# Substitutions in a nanobody designed against a putative phage head-tail adaptor

The target was a putative phage head-tail adaptor from Bifidobacterium.

Target sequence: MRGETITVLRRVKTGVDAGNNAIYKTTEELVGNVLVSPPTTADAGGERPDGITVDLNLAFPRTYTGEALRGCSVLVRGERYKVVGDPQRVDGGLTPTAWNMLVGVFRSDG

Starting nanobody, numbered sequentially along the chain: QVQLVESGGGLVQAGGSLRLSCAASRRDDDILTMAWFRQAPGKEREFVAKIVLTTGSTTYGDSVKGRFTISRDNAEYLVYLQMDSLKPEDTAVYYCAASFSTYLKISPESFGYWGQGTQVTVSS

Here is the predicted structure of the unmutated complex.
Amino acid sequence: MRGETITVLRRVKTGVDAGNNAIYKTTEELVGNVLVSPPTTADAGGERPDGITVDLNLAFPRTYTGEALRGCSVLVRGERYKVVGDPQRVDGGLTPTAWNMLVGVFRSDG
Amino acid sequence: QVQLVESGGGLVQAGGSLRLSCAASRRDDDILTMAWFRQAPGKEREFVAKIVLTTGSTTYGDSVKGRFTISRDNAEYLVYLQMDSLKPEDTAVYYCAASFSTYLKISPESFGYWGQGTQVTVSS
């Protein structure tokens, strides 16, 4: 089974302005072999602690060694989504070998 | 560059009320959570309240629960803190903060934008 390539959009602090306000830039990172699937019934029902309904689940491959995805966006098939929560890598489980981080995302546009 | 600006601080007698406001200088669609923190002299910055902008979900610090209310108007970038039944222990500089995440630890390091603060002084 092969996943698809998606883009991670990360807000990175690069400095402060004259008024001491944070300046952020957005970086883009291509991540290959990501499995894109529909949400589970629990995800679709808005059962998250913050009340957010997940629109897609992304399975990130074990080979992805990037920084935490908390606060990031992703581009999936040309559409922008926001990462829910603070996804964690896990070891083991029912399908342990190639994918180790399940990432819920939701549509961020109004 | 987003600038957060607090207003509404001042001097009030114990038992009184104040309403703080926080406005963002421009839109940033990546801001998903706004919060209030406070810092009293000689103490660490303390979480007061947060609101998730997409859902309206709110969370409060134990010391203010039942007395303070965080809210937003329909513009999404104007957040209020209604402070009722004020006590001298509420005296602090109150800071507005914003985060790109919807679920995060309630600590200062989780917030990417900060205002300069507004002083609240509660006299006995």

All structures and binding outcomes here are model predictions, and experiments might show something different.

## Trial 1: S57T and Y103R

In the starting design, the first parent, CDR2 Ser57 grazed target Asp50, and CDR3 Tyr103 grazed target Arg70 and Gly85. With S57T and Y103R, the variant ranked far lower and was discarded. It could not be placed reliably on the target, and the parent's faint contacts did not explain so large a drop.

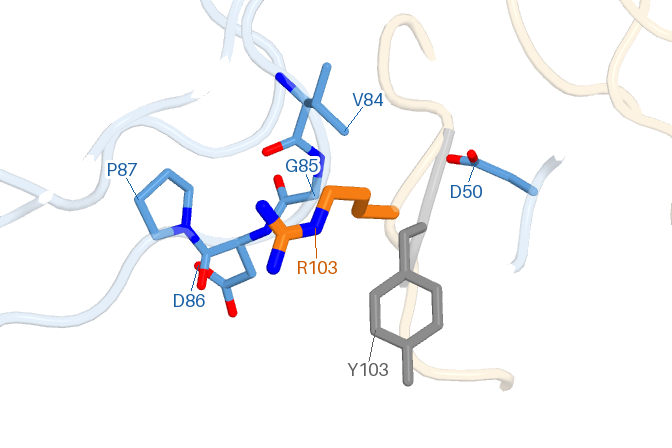
Y103R overlaid on the parent's pose near target Asp50, Gly85 and Asp86, with the old side chain gray, the new one orange and target residues blue. Throughout, dashed lines are the polar contacts of just the one model drawn; the discussion ignores those that don't recur across predictions.

## Trial 2: F100W and Y113F

In CDR3, Phe100 lay against target Arg11, Tyr24 and Gly71, while Tyr113 hydrogen-bonded to target Arg11 and touched target Ala22 and Tyr24. The F100W and Y113F variant scored far below the parent, with no dependable binding mode. Tryptophan may have been too bulky, or the tyrosine hydroxyl may have mattered in this setting.

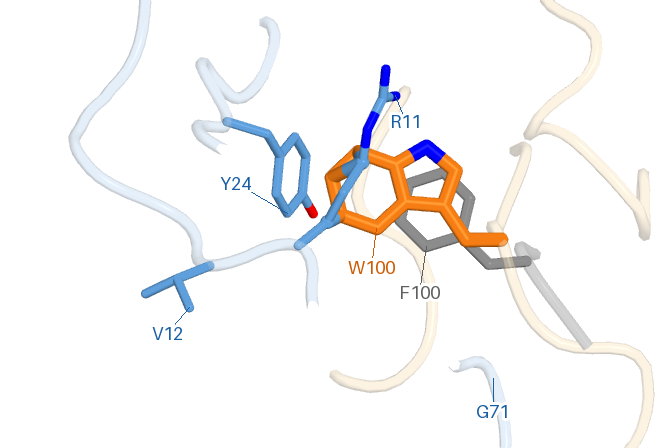
F100W with target Arg11, Tyr24 and Gly71.

## Trial 3: T55K and Y113M

CDR2 Thr55 hydrogen-bonded to the target's Asp50 backbone and rested on its Gly51 and Ile52. T55K was paired with Y113M, which removed the ring beside target Arg11, Ala22 and Tyr24. The variant ranked about level with the parent, which was retained.

Lys55 still touched target Gly51 and hydrogen-bonded to target Thr53, whereas Met113 only brushed target Tyr24. Binder Thr54 gained contact with target Ile52 and Phe106, and binder Tyr103 with target Asp86, while binder Gln1 left target Asp17. Gains and losses may have cancelled.

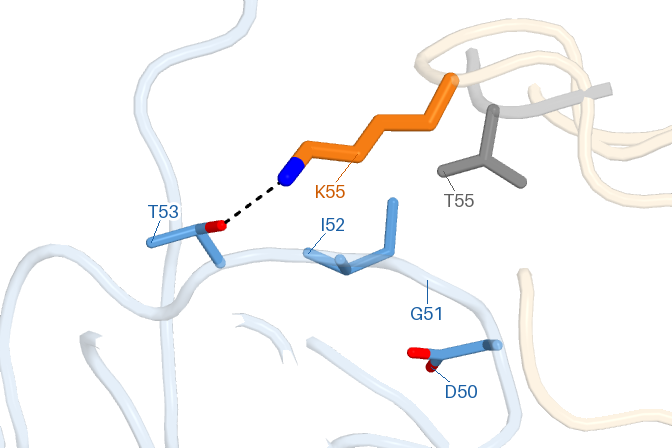
T55K with target Asp50, Gly51, Ile52 and Thr53.

## Trial 4: L32P and Y103H

L32P replaced a CDR1 leucine lying against target Lys82 and Phe106, and Y103H altered the ring skimming target Arg70 and Gly85. By the model, this variant was less likely to bind. It docked differently, with Pro32 lacking a stable partner and His103 just reaching target Glu28. Lost leucine packing or a distorted CDR1 could have contributed.

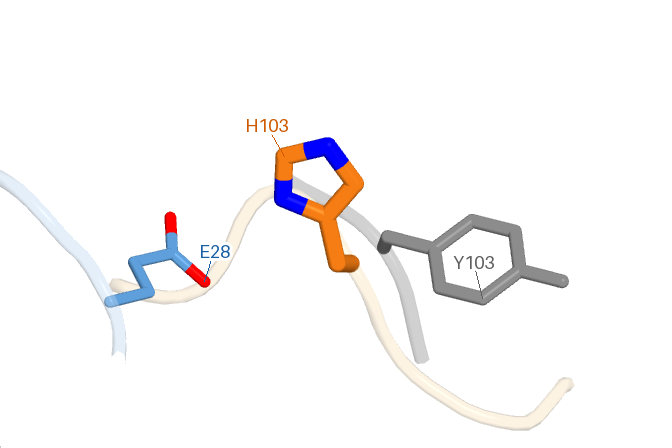
Y103H near target Glu28, with the parent overlaid on the variant's pose.

## Trial 5: S57T and K105P

S57T, at the serine grazing target Asp50, was now combined with K105P, at a CDR3 lysine with no persistent target contact. The variant scored above the parent and replaced it.

Thr57 packed against target Asp50 and hydrogen-bonded to its backbone, while Pro105 made no lasting contact. Threonine's methyl group may have oriented its hydroxyl, and proline may have stiffened CDR3. Neither was tested alone, and S57T had not sufficed alongside Y103R.

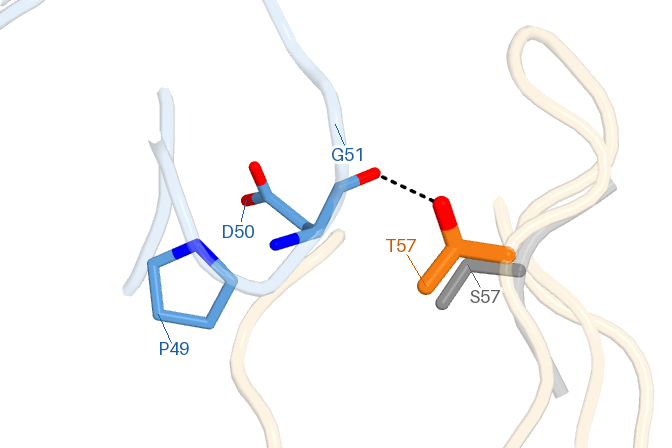
S57T with target Pro49, Asp50 and Gly51.

## Trial 6: S101R and G112L

In CDR3, Ser101 touched target Arg70 and hydrogen-bonded to the target's Gly85 backbone, while the Gly112 backbone bonded to target Tyr24. Together, S101R and G112L were predicted to diminish binding greatly. No credible complex emerged. Either larger side chain could have crowded the interface, and arginine would have brought a like charge beside target Arg70.

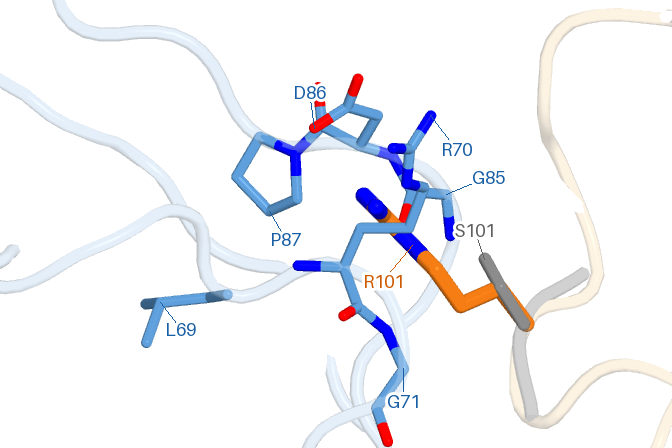
S101R overlaid on the parent's pose near target Arg70, Gly85 and Asp86.

## Trial 7: L32E and Y103D

L32E and Y103D put acids in place of Leu32, which contacted target Lys82 and Phe106, and Tyr103, which in this parent contacted target Arg70 and Asp86. The variant was far inferior by the score, and its placement was uncertain. Despite the nearby positive charges, burying carboxylates beside target Phe106 and Asp86 was probably costly.

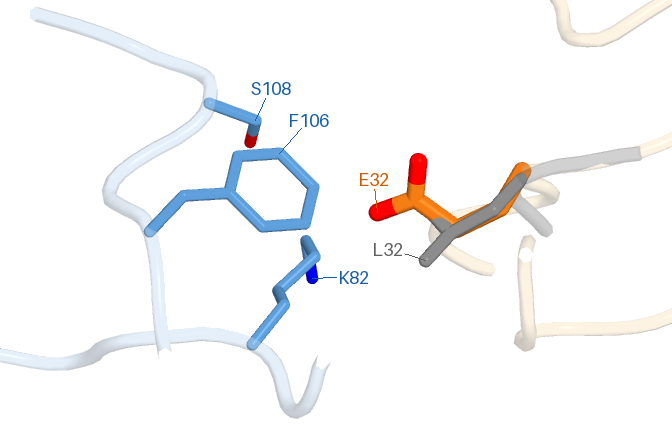
L32E overlaid on the parent's pose near target Lys82, Phe106 and Ser108.

## Trial 8: T57V and F100L

T57V removed the hydroxyl bonded to the target's Asp50 backbone, and F100L removed the ring seated on target Arg11, Tyr24 and Gly71. The pair ranked far below the parent and gave no reliable docking. Valine cannot make that hydrogen bond and leucine lacks a flat aromatic face, so either loss might have been responsible.

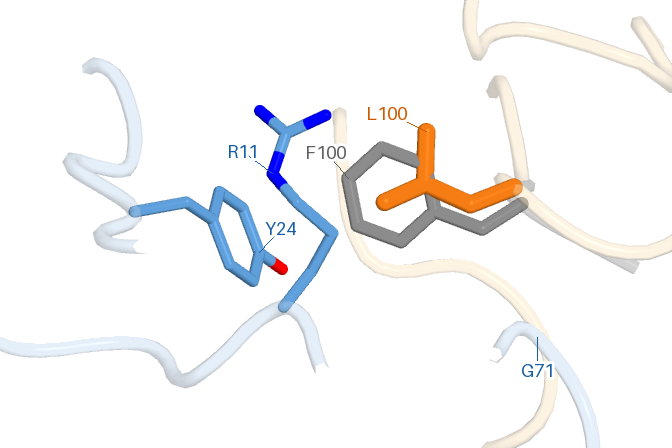
F100L overlaid on the parent's pose near target Arg11, Tyr24 and Gly71.

## Trial 9: L104P and G112A

In CDR3, Leu104 made glancing contact with target Pro49, and Gly112 formed a backbone hydrogen bond to target Tyr24. L104P with G112A was predicted to boost binding, and the variant became the parent.

Ala112 kept the hydrogen bond and added packing against target Tyr24. Pro104 had no consistent partner, but binder Thr102 gained contact with target Phe106. A methyl group may have fitted where leucine could not, and consecutive prolines may have steadied the loop, although the two effects were not separated.

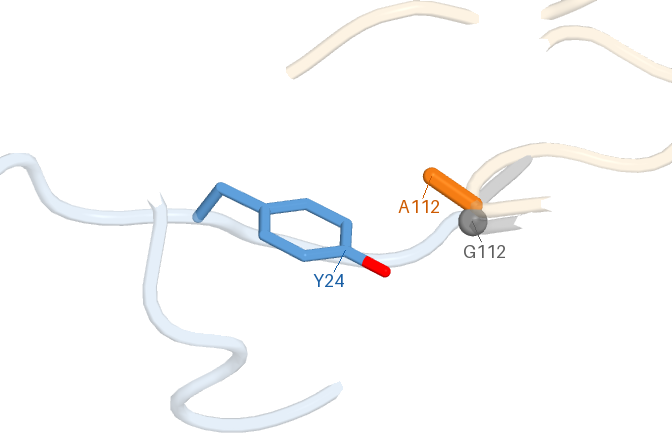
G112A with target Tyr24.

## Trial 10: S99A and S101T

S99A changed a CDR3 serine without regular target contact, and S101T changed the one beside target Arg70. The variant ranked lower than the parent. Thr101 still touched target Arg70, and binder Tyr103 reached target Asp50. In CDR2, however, Val52 lost target Asp50, and Thr55 lost its hydrogen bond and its contact with target Gly51. Small CDR3 changes may thus have shifted how the neighboring loop sat.

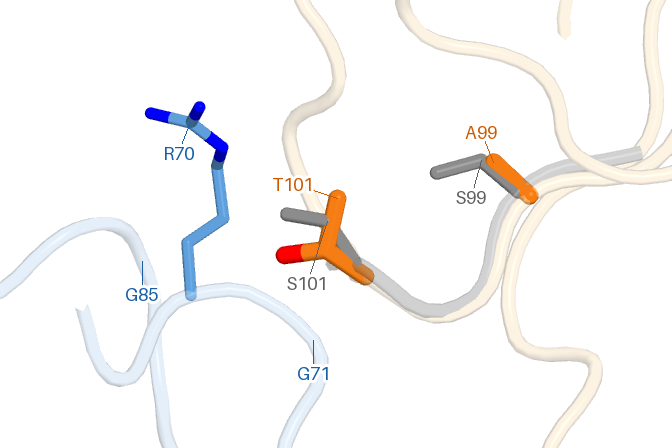
S101T and S99A with target Arg70, Gly71 and Gly85.

## Trial 11: D30L and V52P

CDR1 Asp30 formed salt bridges with target Arg11, Arg80 and Lys82, and CDR2 Val52 leaned on target Asp50. With D30L and V52P, the nanobody was much less likely to bind, by the model. No trustworthy pose remained. Leucine could not pair with the basic cluster, and proline may also have distorted CDR2.

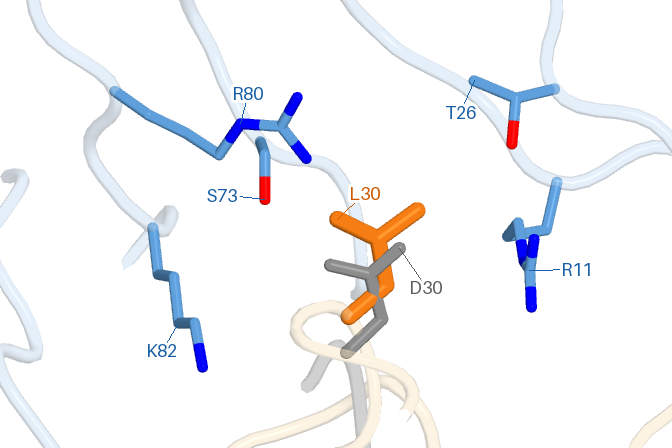
D30L with target Arg11, Arg80 and Lys82.

## Trial 12: D28T and P105G

CDR1 Asp28 formed a salt bridge with target Arg11, and in this parent Pro105 rested against target Arg70. The D28T and P105G variant scored far below the parent and lacked a well-defined pose. The missing charge, a more flexible CDR3, or both could account for this.

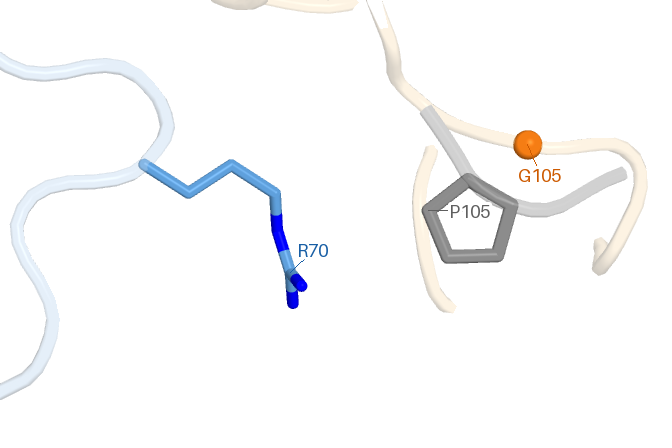
P105G overlaid on the parent's pose near target Arg70.

## Trial 13: D29I and Y103T

CDR1 Asp29 hydrogen-bonded through its backbone to target Lys82, and Tyr103 now lay against target Pro49. D29I with Y103T was predicted to diminish binding sharply, leaving the orientation unresolved. Isoleucine could in principle keep a backbone bond, so the cause may have been reduced negative charge, altered loop shape or loss of the ring.

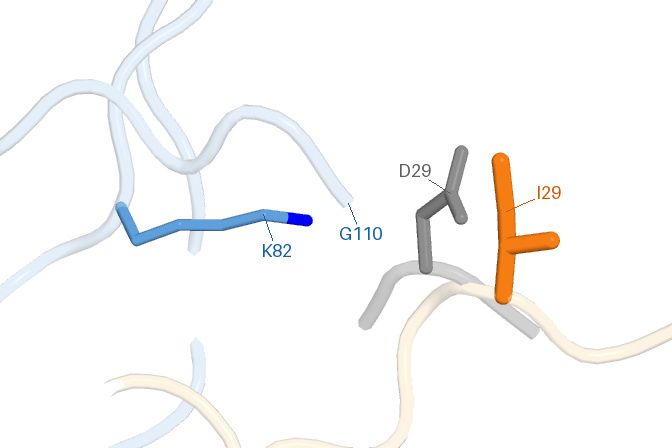
D29I overlaid on the parent's pose near target Lys82 and Gly110.

## Trial 14: D30E and Y103T

D30E lengthened the acid bridging target Arg11, Arg80 and Lys82, while Y103T again removed the ring from target Pro49. The variant ranked far lower, with no convincing placement. Glutamate may have been too long for the basic cluster, but Y103T, shared with the previous trial, could equally have been the cause.

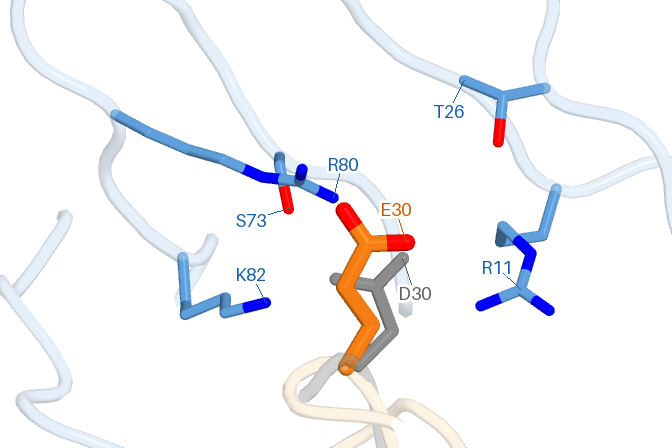
D30E overlaid on the parent's pose near target Arg11, Arg80 and Lys82.

## Trial 15: D30S and Y103G

D30S neutralized the same salt-bridging residue, and Y103G deleted the side chain touching target Pro49. By the score, the result was inferior to the parent. The nanobody adopted another pose, with Ser30 against target Gly32 and Asn33 and Gly103 just reaching target Glu29. This suggested that one or both original residues helped to hold it at its site.

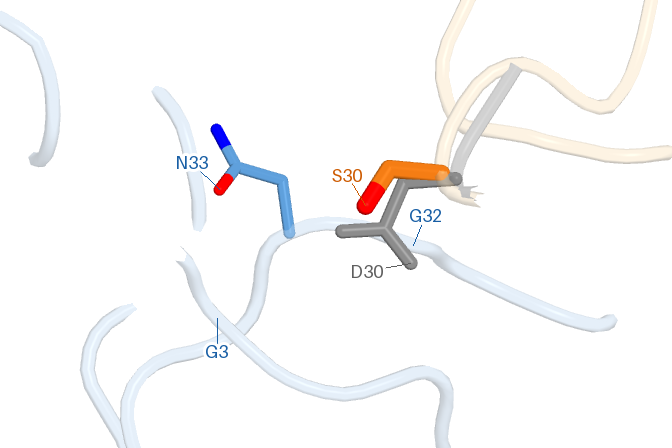
D30S near target Gly3, Gly32 and Asn33, with the parent overlaid on the variant's pose.

## Trial 16: T55S and S101G

T55S trimmed the threonine engaging target Asp50, Gly51 and Ile52, and S101G trimmed the serine on target Arg70. The model judged the variant much less likely to bind.

Ser55 only skimmed its former partners, and Gly101 brushed target Gly71. Binder Val52 and Thr102 lost target Asp50 and Phe106, respectively, although binder Tyr103 gained target Asp50 and Gly85. The smaller residues probably loosened the fit, without the replacement hydrogen bond that Lys55 had found.

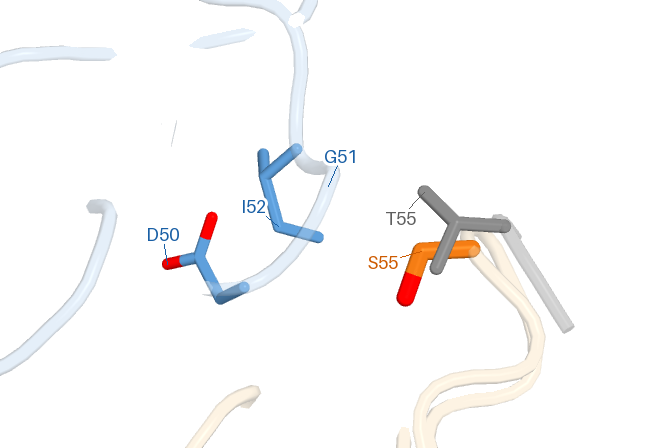
T55S with target Asp50, Gly51 and Ile52.

## Trial 17: T102Y and P105E

CDR3 Thr102 hydrogen-bonded to the target's Asp50 and its Gly85 backbone, and nestled against target Asp50, Ile52 and Phe106. Pro105 touched target Arg70. The T102Y and P105E variant scored far below the parent.

Tyr102 kept the packing with target Asp50 and Ile52 but hydrogen-bonded only to that aspartate's backbone. Glu105 found no stable partner, and binder Val52 and Thr55 lost contacts at target Asp50 and Gly51. The large ring may have displaced CDR2, with loss of the proline possibly adding to the cost.

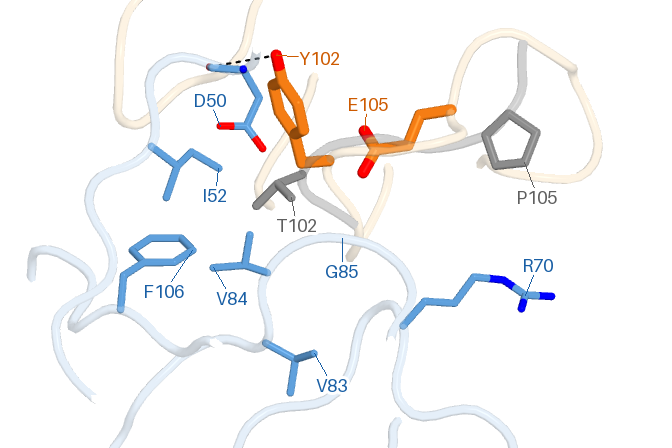
T102Y and P105E with target Asp50, Ile52, Arg70, Gly85 and Phe106.

## Trial 18: S101T and P105G

S101T and P105G changed two residues that both lay against target Arg70. The variant ranked lower, and the parent was kept. Thr101 preserved that contact, but Gly105 did not. Binder Ser110 gained a hydrogen bond to target Arg70, and binder Tyr103 reached target Gly85, whose backbone lost its bond to binder Thr102. CDR3 appeared to have settled into a less favorable shape.

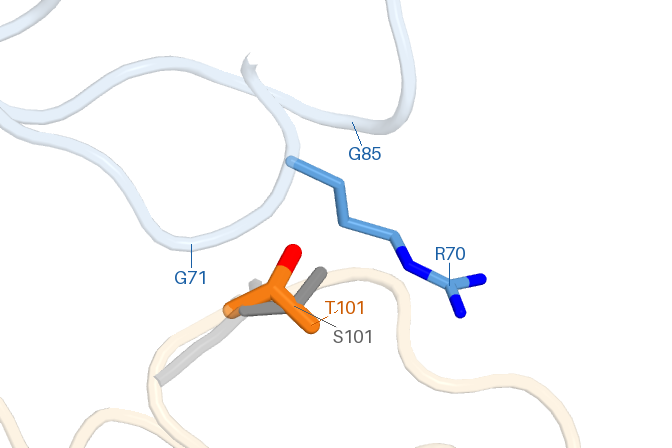
S101T with target Arg70, Gly71 and Gly85.

## The design with S57T, L104P, K105P and G112A

The best design came from trial 9 and ranked far higher than the start. Its interface was predicted with moderate confidence.

Final sequence: QVQLVESGGGLVQAGGSLRLSCAASRRDDDILTMAWFRQAPGKEREFVAKIVLTTGTTTYGDSVKGRFTISRDNAEYLVYLQMDSLKPEDTAVYYCAASFSTYPPISPESFAYWGQGTQVTVSS

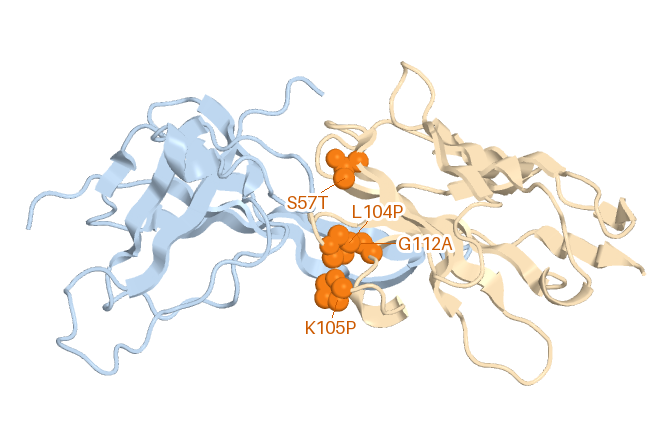
The final complex, with the target pale blue, the binder pale orange and side chains differing from the start as orange spheres.

Because substitutions came in pairs, the preferences at single positions were inferred. The predictions favored an acidic CDR1, with Asp30 facing target Arg11, Arg80 and Lys82 and Asp28 also pairing with target Arg11. They favored hydrophobic Leu32 against target Lys82 and Phe106, and aromatic Phe100 and small Ala112 against target Tyr24. Binder Tyr113 also packed there, although methionine was tolerated alongside T55K.

At the target's Asp50 to Ile52 loop, the predictions favored threonines at binder positions 55, 57 and 102, each combining a hydrogen bond with compact packing. In CDR3 they preferred Ser101 beside target Arg70, prolines at 104 and 105, and Tyr103, which was never replaced without a drop in rank. Changes to avoid, by the model, included removing CDR1 acids, placing bulky residues at 101, 102 or 112, resizing Phe100, and introducing glycine at 101, 103 or 105.